Designing a minibinder against a Planctomycetota J domain-containing protein

The binder covers a surface of helices and loops on a J domain-containing protein from Planctomycetota, where arginines lie alongside nonpolar side chains. The target sequence shown may be one domain of that protein, and the binder has 63 residues in two helices.

Target sequence: MTDDTSTPSQGDVPEDPFDLLGIEPQFDLDLEKMRARVRRRLASCHPDMCLDPVQQADATRMSARLNEARDLLENDERRANLLHARLGGPSARMDGSLPPDFLMEILDIRMRLEQAIENHDLVESSALKSWAMGERARLRSEVAAGLERMADGEDLGASVRGHLNIWRYIERMLSQLDSMVDESGESG

Starting binder: SLEELFDELAETFRADNESMDKLEESRRDGRPSPSDREENEAAYRRFIEILLELMKAIKEARR

Co-folded model of the target and the binder:
């Protein structure tokens, strides 16, 4: 039995990067193998390989989709969010809250950051960046373990969502700290 | 109230994430928009303002 309502030649392209690339969904991904597969796919669908304007347009759209999938899977945080959603976990739109224990920890950190910005304090900014990088590494490990347990059937969708929200905050903080380097006054 | 501030924090966090996604999409398309950058900066600023306001409220509740 089939209720296949549409079977366009190239319009039926999976949105999920793992499905698009035919790669097994997992957090511990061999990025070099993934990149190699993307390169092969890009070469075989490049617009220069097409004689027909319709085929050229389709190839351009597929190339964009392949590049987007590569970029998403190369990013640990984005890849973790994708896997969490595949396992039935709630999205950030459904649950954007930061866990209370984390909030208590970051209040002091945020106050220090505001003072470092005002004082142009490079030593303090470097210390805060080191702390955030440490948190990134810890969150990566905890989320990976949580995703593994979810894949084994444990009901951890909300718990992992909380860690993913923390991870997003840390990435934002790191981005802000990186932009502060231009205002440090470290001129030659 | 603290409950209202936690809800607002979650909402502003969501808005910041959505504005960042929009900004990344425009950069990938090679058509960055100054207004998208301004919206993203404003969204982040609102989130930080609510975070700092929550800090004050927690300190007051502990008195």
């Amino acid at each position: 039995m089939t209720d296949d309502t549409s079977t366009p030649s190239q319009g039926d392209v999976p949105e999920d990067p793992f499905d698009l690339l035919g790669i097994e969904p997992q957090f511990d991904l061999d990025l070099e193998k993934m990149r190699a597969r993307v390169r092969r796919r890009l070469a075989s669908c490049h617009p220069d390989m097409c004689l027909d304007p319709v085929q050229q347009a389709d190839a351009t759209r597929m190339s964009a989709r392949l590049n987007e999938a590569r970029d998403l899977l190369e990013n640990d945080e984005r890849r973790a969010n994708l896997l969490h959603a595949r396992l039935g976990g709630p999205s950030a739109r459904m649950d954007g809250s930061l866990p209370p224990d984390f909030l208590m920890e970051i209040l002091d950190i945020r106050m220090r950051l505001e003072q470092a910005i005002e004082n142009h304090d490079l030593v303090e900014s470097s210390a805060l960046k080191s702390w955030a990088m440490g948190e990134r590494a810890r969150l990566r490990s905890e989320v990976a373990a949580g995703l593994e347990r979810m894949a084994d059937g444990e009901d951890l969708g909300a718990s992992v969502r909380g860690h993913l929200n923390i991870w997003r905050y840390i990435e934002r903080m790191l981005s802000q700290l990186d932009s502060m380097v231009d205002e440090s006054g470290e001129s030659g | 109230s603290l409950e209202e501030l936690f809800d607002e924090l979650a909402e502003t966090f969501r808005a910041d994430n959505e504005s960042m996604d929009k900004l990344e999409e425009s950069r990938r398309d090679g058509r960055p928009s100054p207004s998208d950058r301004e919206e993203n900066e404003a969204a982040y600023r609102r989130f930080i303002e609510i975070l700092l306001e929550l800090m004050k409220a927690i300190k007051e509740a502990r008195r």

All structures and effects on binding here are computed, not measured. Each round changes the running best, initially the starting binder. Residues belong to the binder unless marked as the target's.

1. Is predicted binding gained or reduced with R14Q, D16A, E25A and I48M? Result: Greatly reduced. Beforehand, R14 hydrogen-bonds to the backbone of target R93, D16 forms a salt bridge with target R172, and I48 rests against target R110, while E25 has no steady partner. The variant cannot be placed reliably on the target. Losing the polar links may contribute, but no single change can be blamed.

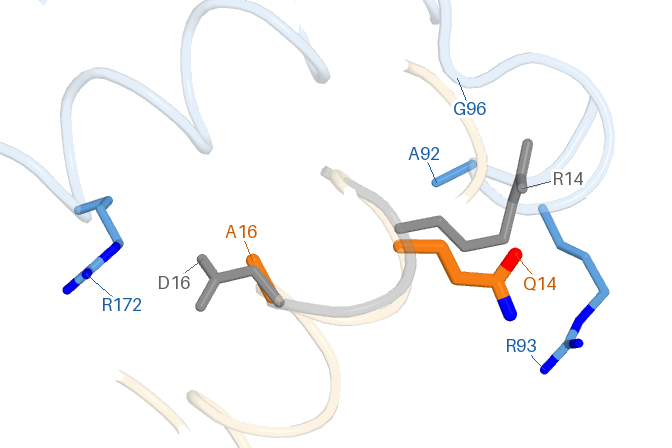
R14Q and D16A near target A92, R93, G96 and R172, with old side chains gray, new ones orange and target residues blue. Only one of the repeated predictions is pictured each time, with dashes for its possible hydrogen bonds; the description keeps to bonds found in a majority of the models.

2. Consider F6H, R28M, L51K and M55Y. Do they raise, lower or preserve predicted binding? Result: They lower it sharply. In the running best, F6 meets target L103, L51 meets target I106 and R110, and M55 meets target L107, while R28 only grazes target E68. The variant's placement is uncertain. More polar side chains plausibly suit the greasy stretch around target L107 poorly.

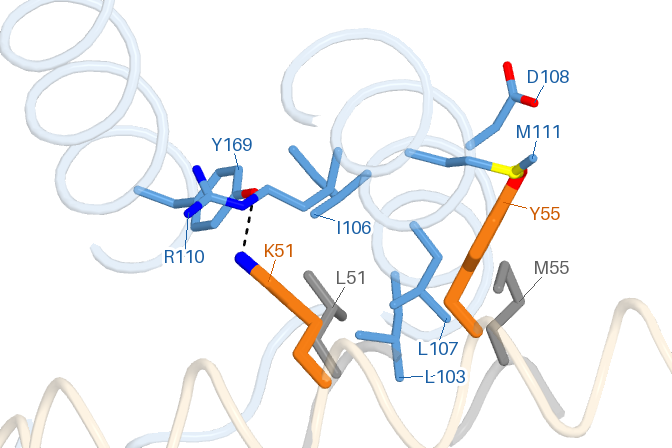
L51K and M55Y near target L103, I106, L107, R110 and M111.

3. Would E24L tighten or loosen the modelled grip on the target? Result: Neither, likely, so E24 stays. Its salt bridge with target R78 gives way to leucine lying against the same arginine, and the backbone of N40 gains a hydrogen bond to target R172. The salt bridge appears replaceable here.

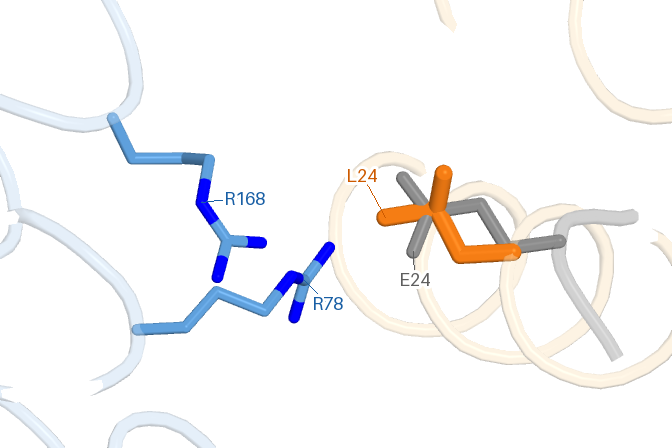
E24L near target R78 and R168.

4. How should the variant with R14T and I48E rank against the running best in predicted binding? Result: Below it. The short threonine loses R14's hydrogen bond to the backbone of target R93 and only skims that loop. E48 forms a salt bridge with target R110, where isoleucine made nonpolar contact. Either change could carry the cost.

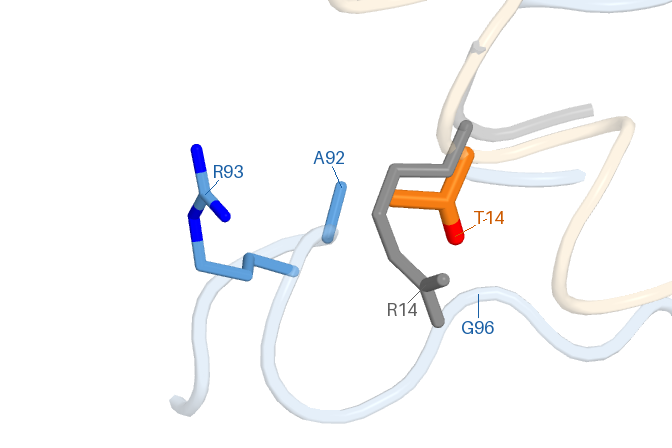
R14T near target A92, R93 and G96.

5. Is R28F expected to increase affinity for the target? Result: Yes, an increase is expected, and this becomes the running best. Arginine hardly reaches target E68, whereas phenylalanine settles among target E15, D16, P17, L20, R65 and A69, its backbone hydrogen-bonding to target R65. The ring probably helps by covering the nonpolar parts of this patch, although contacts also shift elsewhere.

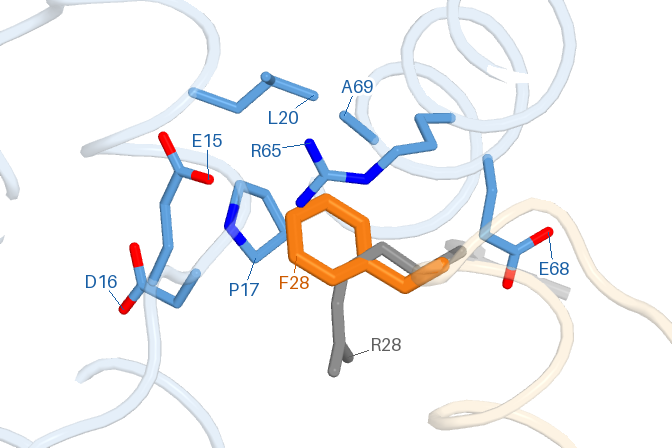
R28F near target P17, L20, R65, E68 and A69, with the old binder overlaid on the new pose.

6. Is predicted binding gained or reduced with D29R? Result: Neither; it is about the same, and D29 stays. Arginine keeps the backbone hydrogen bond to target R61 but loses the salt bridge. It adds a hydrogen bond to the backbone of target E15 while approaching the like charge of target R65. These effects may cancel.

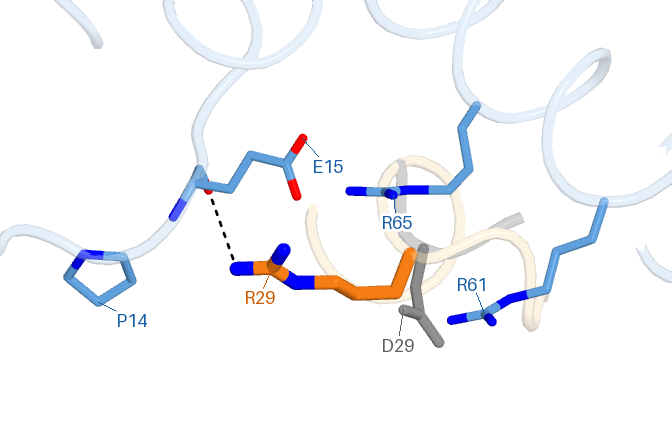
D29R near target E15, R61 and R65.

7. Consider F13Y, R14L, F47Y and I58F. Do they raise, lower or preserve predicted binding? Result: They lower it. Y13 adds a hydrogen bond to the backbone of target N165 but leaves target R168, and Y47 loses target L98. L14 still touches target R93, and F58 reaches target L107 as well as M104. These mixed trades point to no single cause.

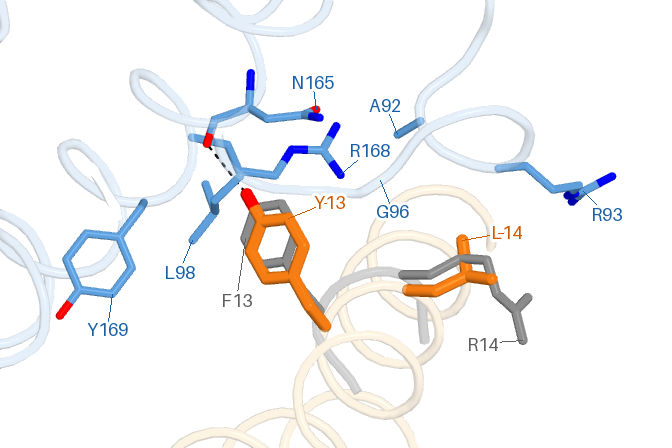
F13Y and R14L near target R93, L98, N165 and R168.

8. Would L54V tighten or loosen the modelled grip? Result: Loosen it. On the binder's second helix, L54 leans against target L107, while the shorter valine makes no lasting contact. Both are nonpolar, so reach seems to matter.

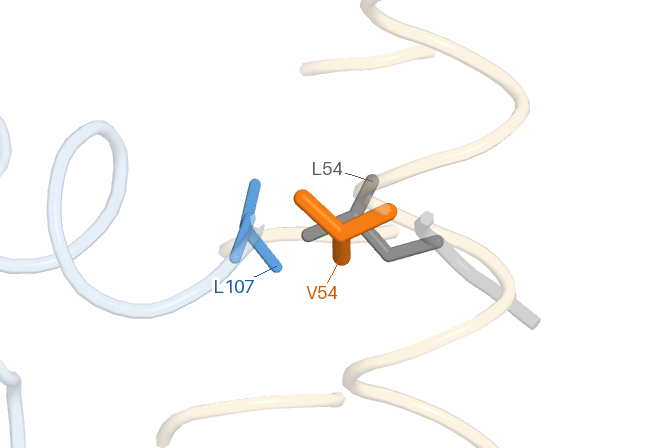
L54V near target L107.

9. How should M55E rank against the running best in predicted binding? Result: Far below it. Glutamate lies against target L107 and M111 just as methionine does. The likely cost is drawing a charge out of water onto a nonpolar surface that cannot pair with it.

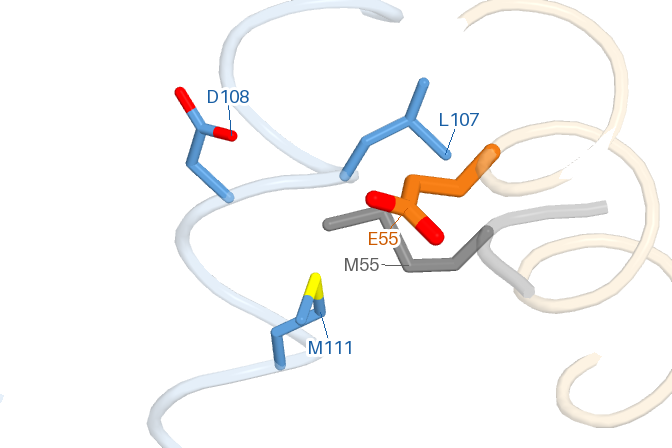
M55E near target L107, D108 and M111.

10. Is F28K expected to increase affinity? Result: No; a large decrease is expected. Lysine gives up the patch around target P17, L20 and A69 and the backbone hydrogen bond to target R65. Like the original arginine, it merely brushes target E68, which suggests this site prefers nonpolar bulk to positive charge.

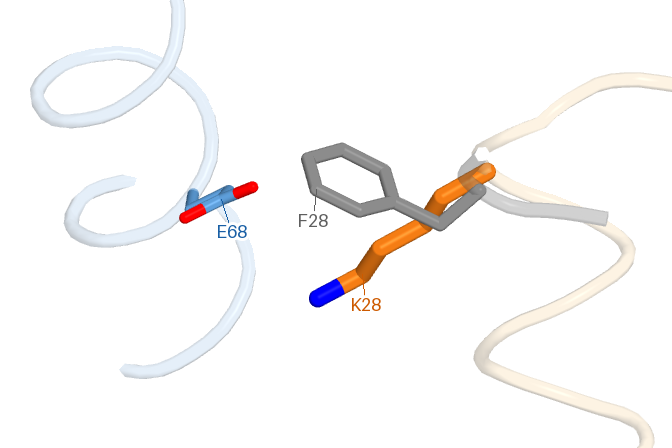
F28K near target E68, with the old binder overlaid on the new pose.

11. Is predicted binding gained or reduced with F13Y, E24I, F47L and L52F? Result: Reduced. Y13 again hydrogen-bonds to the backbone of target N165, and F52 keeps leucine's contact with target E114. L47 falls away from target L98 and Y169, and both position 24 and D21 lose their salt bridges to target R78. These losses may contribute, but their effects cannot be separated.

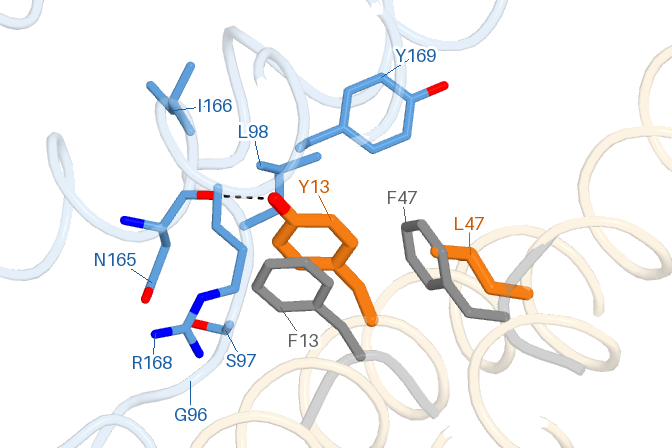
F13Y and F47L near target L98, N165, R168 and Y169.

12. Consider N17D. Does it raise, lower or preserve predicted binding? Result: It roughly preserves it, and N17 stays. Aspartate remains against target A92 but drops the hydrogen bond to target R168. That bond may matter little, or a new one from the backbone of N40 to target R172 may compensate.

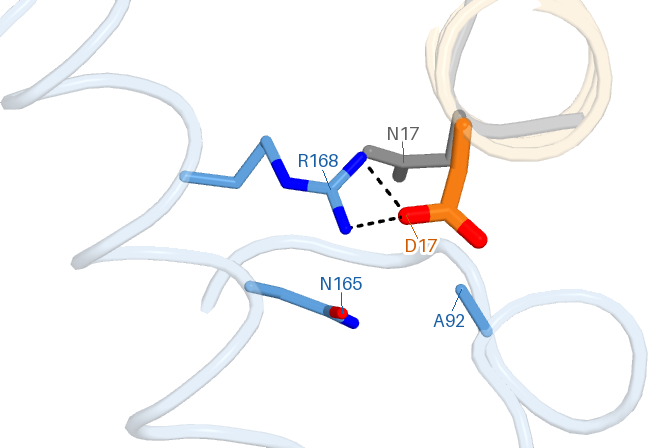
N17D near target A92, N165 and R168.

13. Would E24R, D29W, I48W and M55G tighten or loosen the modelled grip? Result: Loosen it greatly. The changes remove the acids paired with target R78 and R61, add bulk beside target R110, and delete the side chain covering target L107 and M111. Any of these could hurt, and no dependable bound structure emerges to say which.

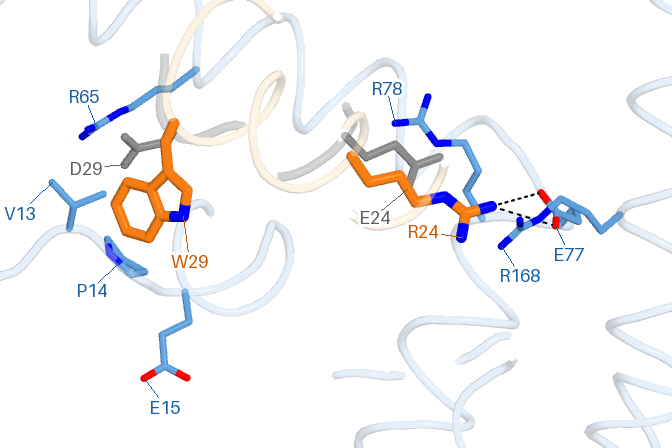
E24R and D29W near target E15, R65, E77 and R78.

14. How should the variant with E24D and F47K rank in predicted binding? Result: Above the running best, which it replaces. D24 keeps the contact with target L72 and the salt bridge to target R78, though it nears the like charge of target E68. K47 holds target Y169 but loses target L98. These contacts do not explain the gain; shifts elsewhere, such as N17 hydrogen-bonding to the backbone of target A92, might.

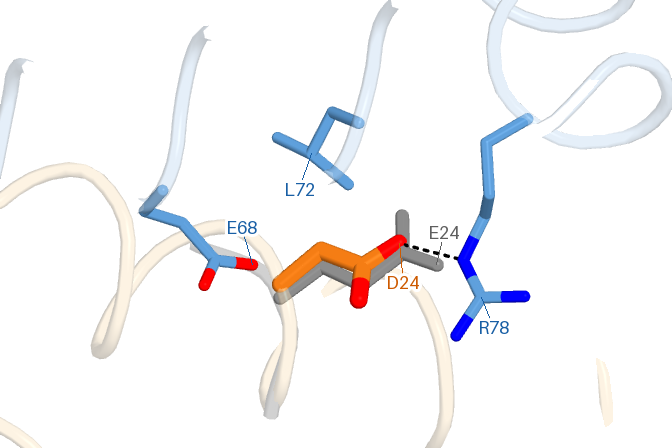
E24D near target E68, L72 and R78.

15. Is K22E expected to increase affinity? Result: No; a large decrease is expected. Lysine scarcely meets target R93, and glutamate forms a salt bridge with it. However, N17 loses its earlier hydrogen bonds to target A92 and R168, now bonding to the latter through its backbone. The new pairing may disturb the first helix's fit.

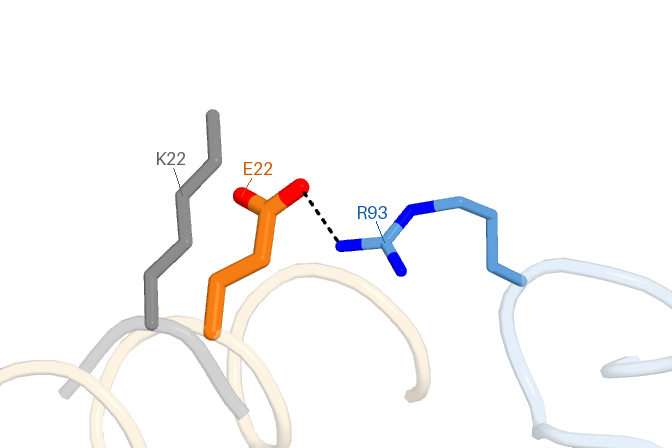
K22E near target R93.

16. Is predicted binding gained or reduced with A10Q, N17Y, Y44W and K47F? Result: Gained, and all four are carried forward. Where alanine only grazes target G96, Q10 reaches target S97 and L98, hydrogen-bonding to the latter's backbone. Y17 trades asparagine's hydrogen bonds for one to target N81 and nestles against target A92, R161, N165 and R168. W44 stays on target Y169 and R172 but loses the hydrogen bond to target R110, and F47 regains target L98. Fuller coverage plausibly helps, though the credit belongs to the set.

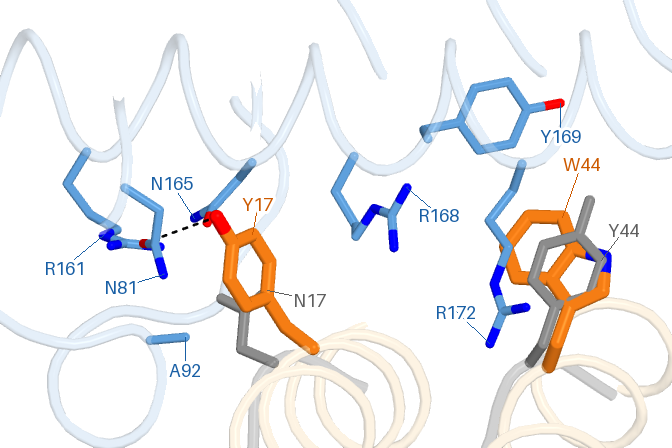
N17Y and Y44W near target N81, A92, R168, Y169 and R172.

17. Consider Y17F and F28L. Do they raise, lower or preserve predicted binding? Result: They lower it. F17 keeps tyrosine's neighbours but has no hydroxyl to bond with target N81, and D21 loses its bond there too. The smaller L28 retains the backbone hydrogen bond to target R65 but no longer lies against target L20 or R65. Either loss could be responsible.

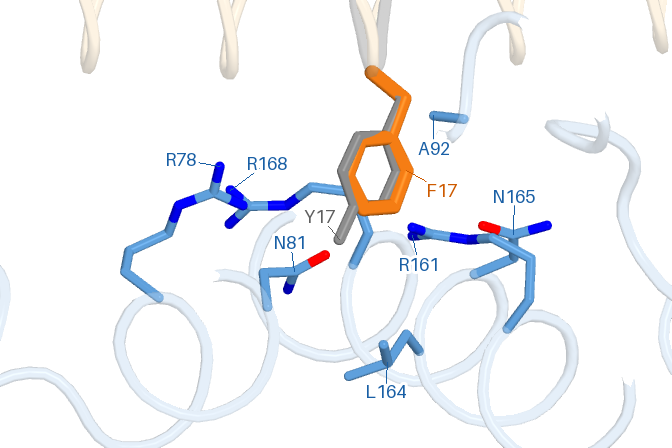
Y17F near target N81, A92, R161, N165 and R168.

The best design overall comes from round 16 and is predicted to bind far better than the start. It carries A10Q, N17Y, E24D, R28F and Y44W, with position 47 back to phenylalanine.

Final binder: SLEELFDELQETFRADYESMDKLDESRFDGRPSPSDREENEAAWRRFIEILLELMKAIKEARR

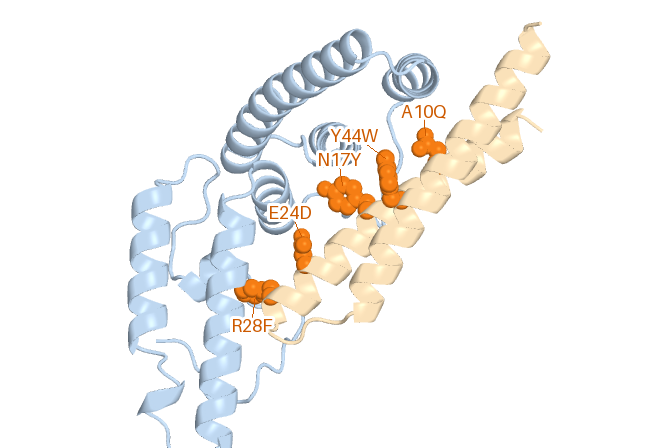
The final complex, with the target pale blue, the binder pale orange and side chains that differ from the start as orange spheres.

On the binder's first helix, the predictions favor phenylalanine at 28, against target P17, L20 and A69. With less certainty, since they arrive in a group, they favor tyrosine at 17 beside target N81 and glutamine at 10 beside the backbone of target L98. The best design also keeps F13 against target L98 and Y169, R14 against target R93, and acids at 16, 21, 24 and 29 facing target arginines, although those at 24 and 29 appear individually replaceable.

On the second helix, the predictions favor nonpolar side chains long enough to cover target L107 and M111, as L54 and M55 together do. L51 extends this strip, and rings at 44 and 47 meet target Y169, though a ring at 47 does not seem essential.

The predictions disfavor positive charge at 28, a shortened side chain at 54, and glutamate at 22 or 55. A new salt bridge does not by itself promise better predicted binding, so each change needs weighing against the contacts it displaces.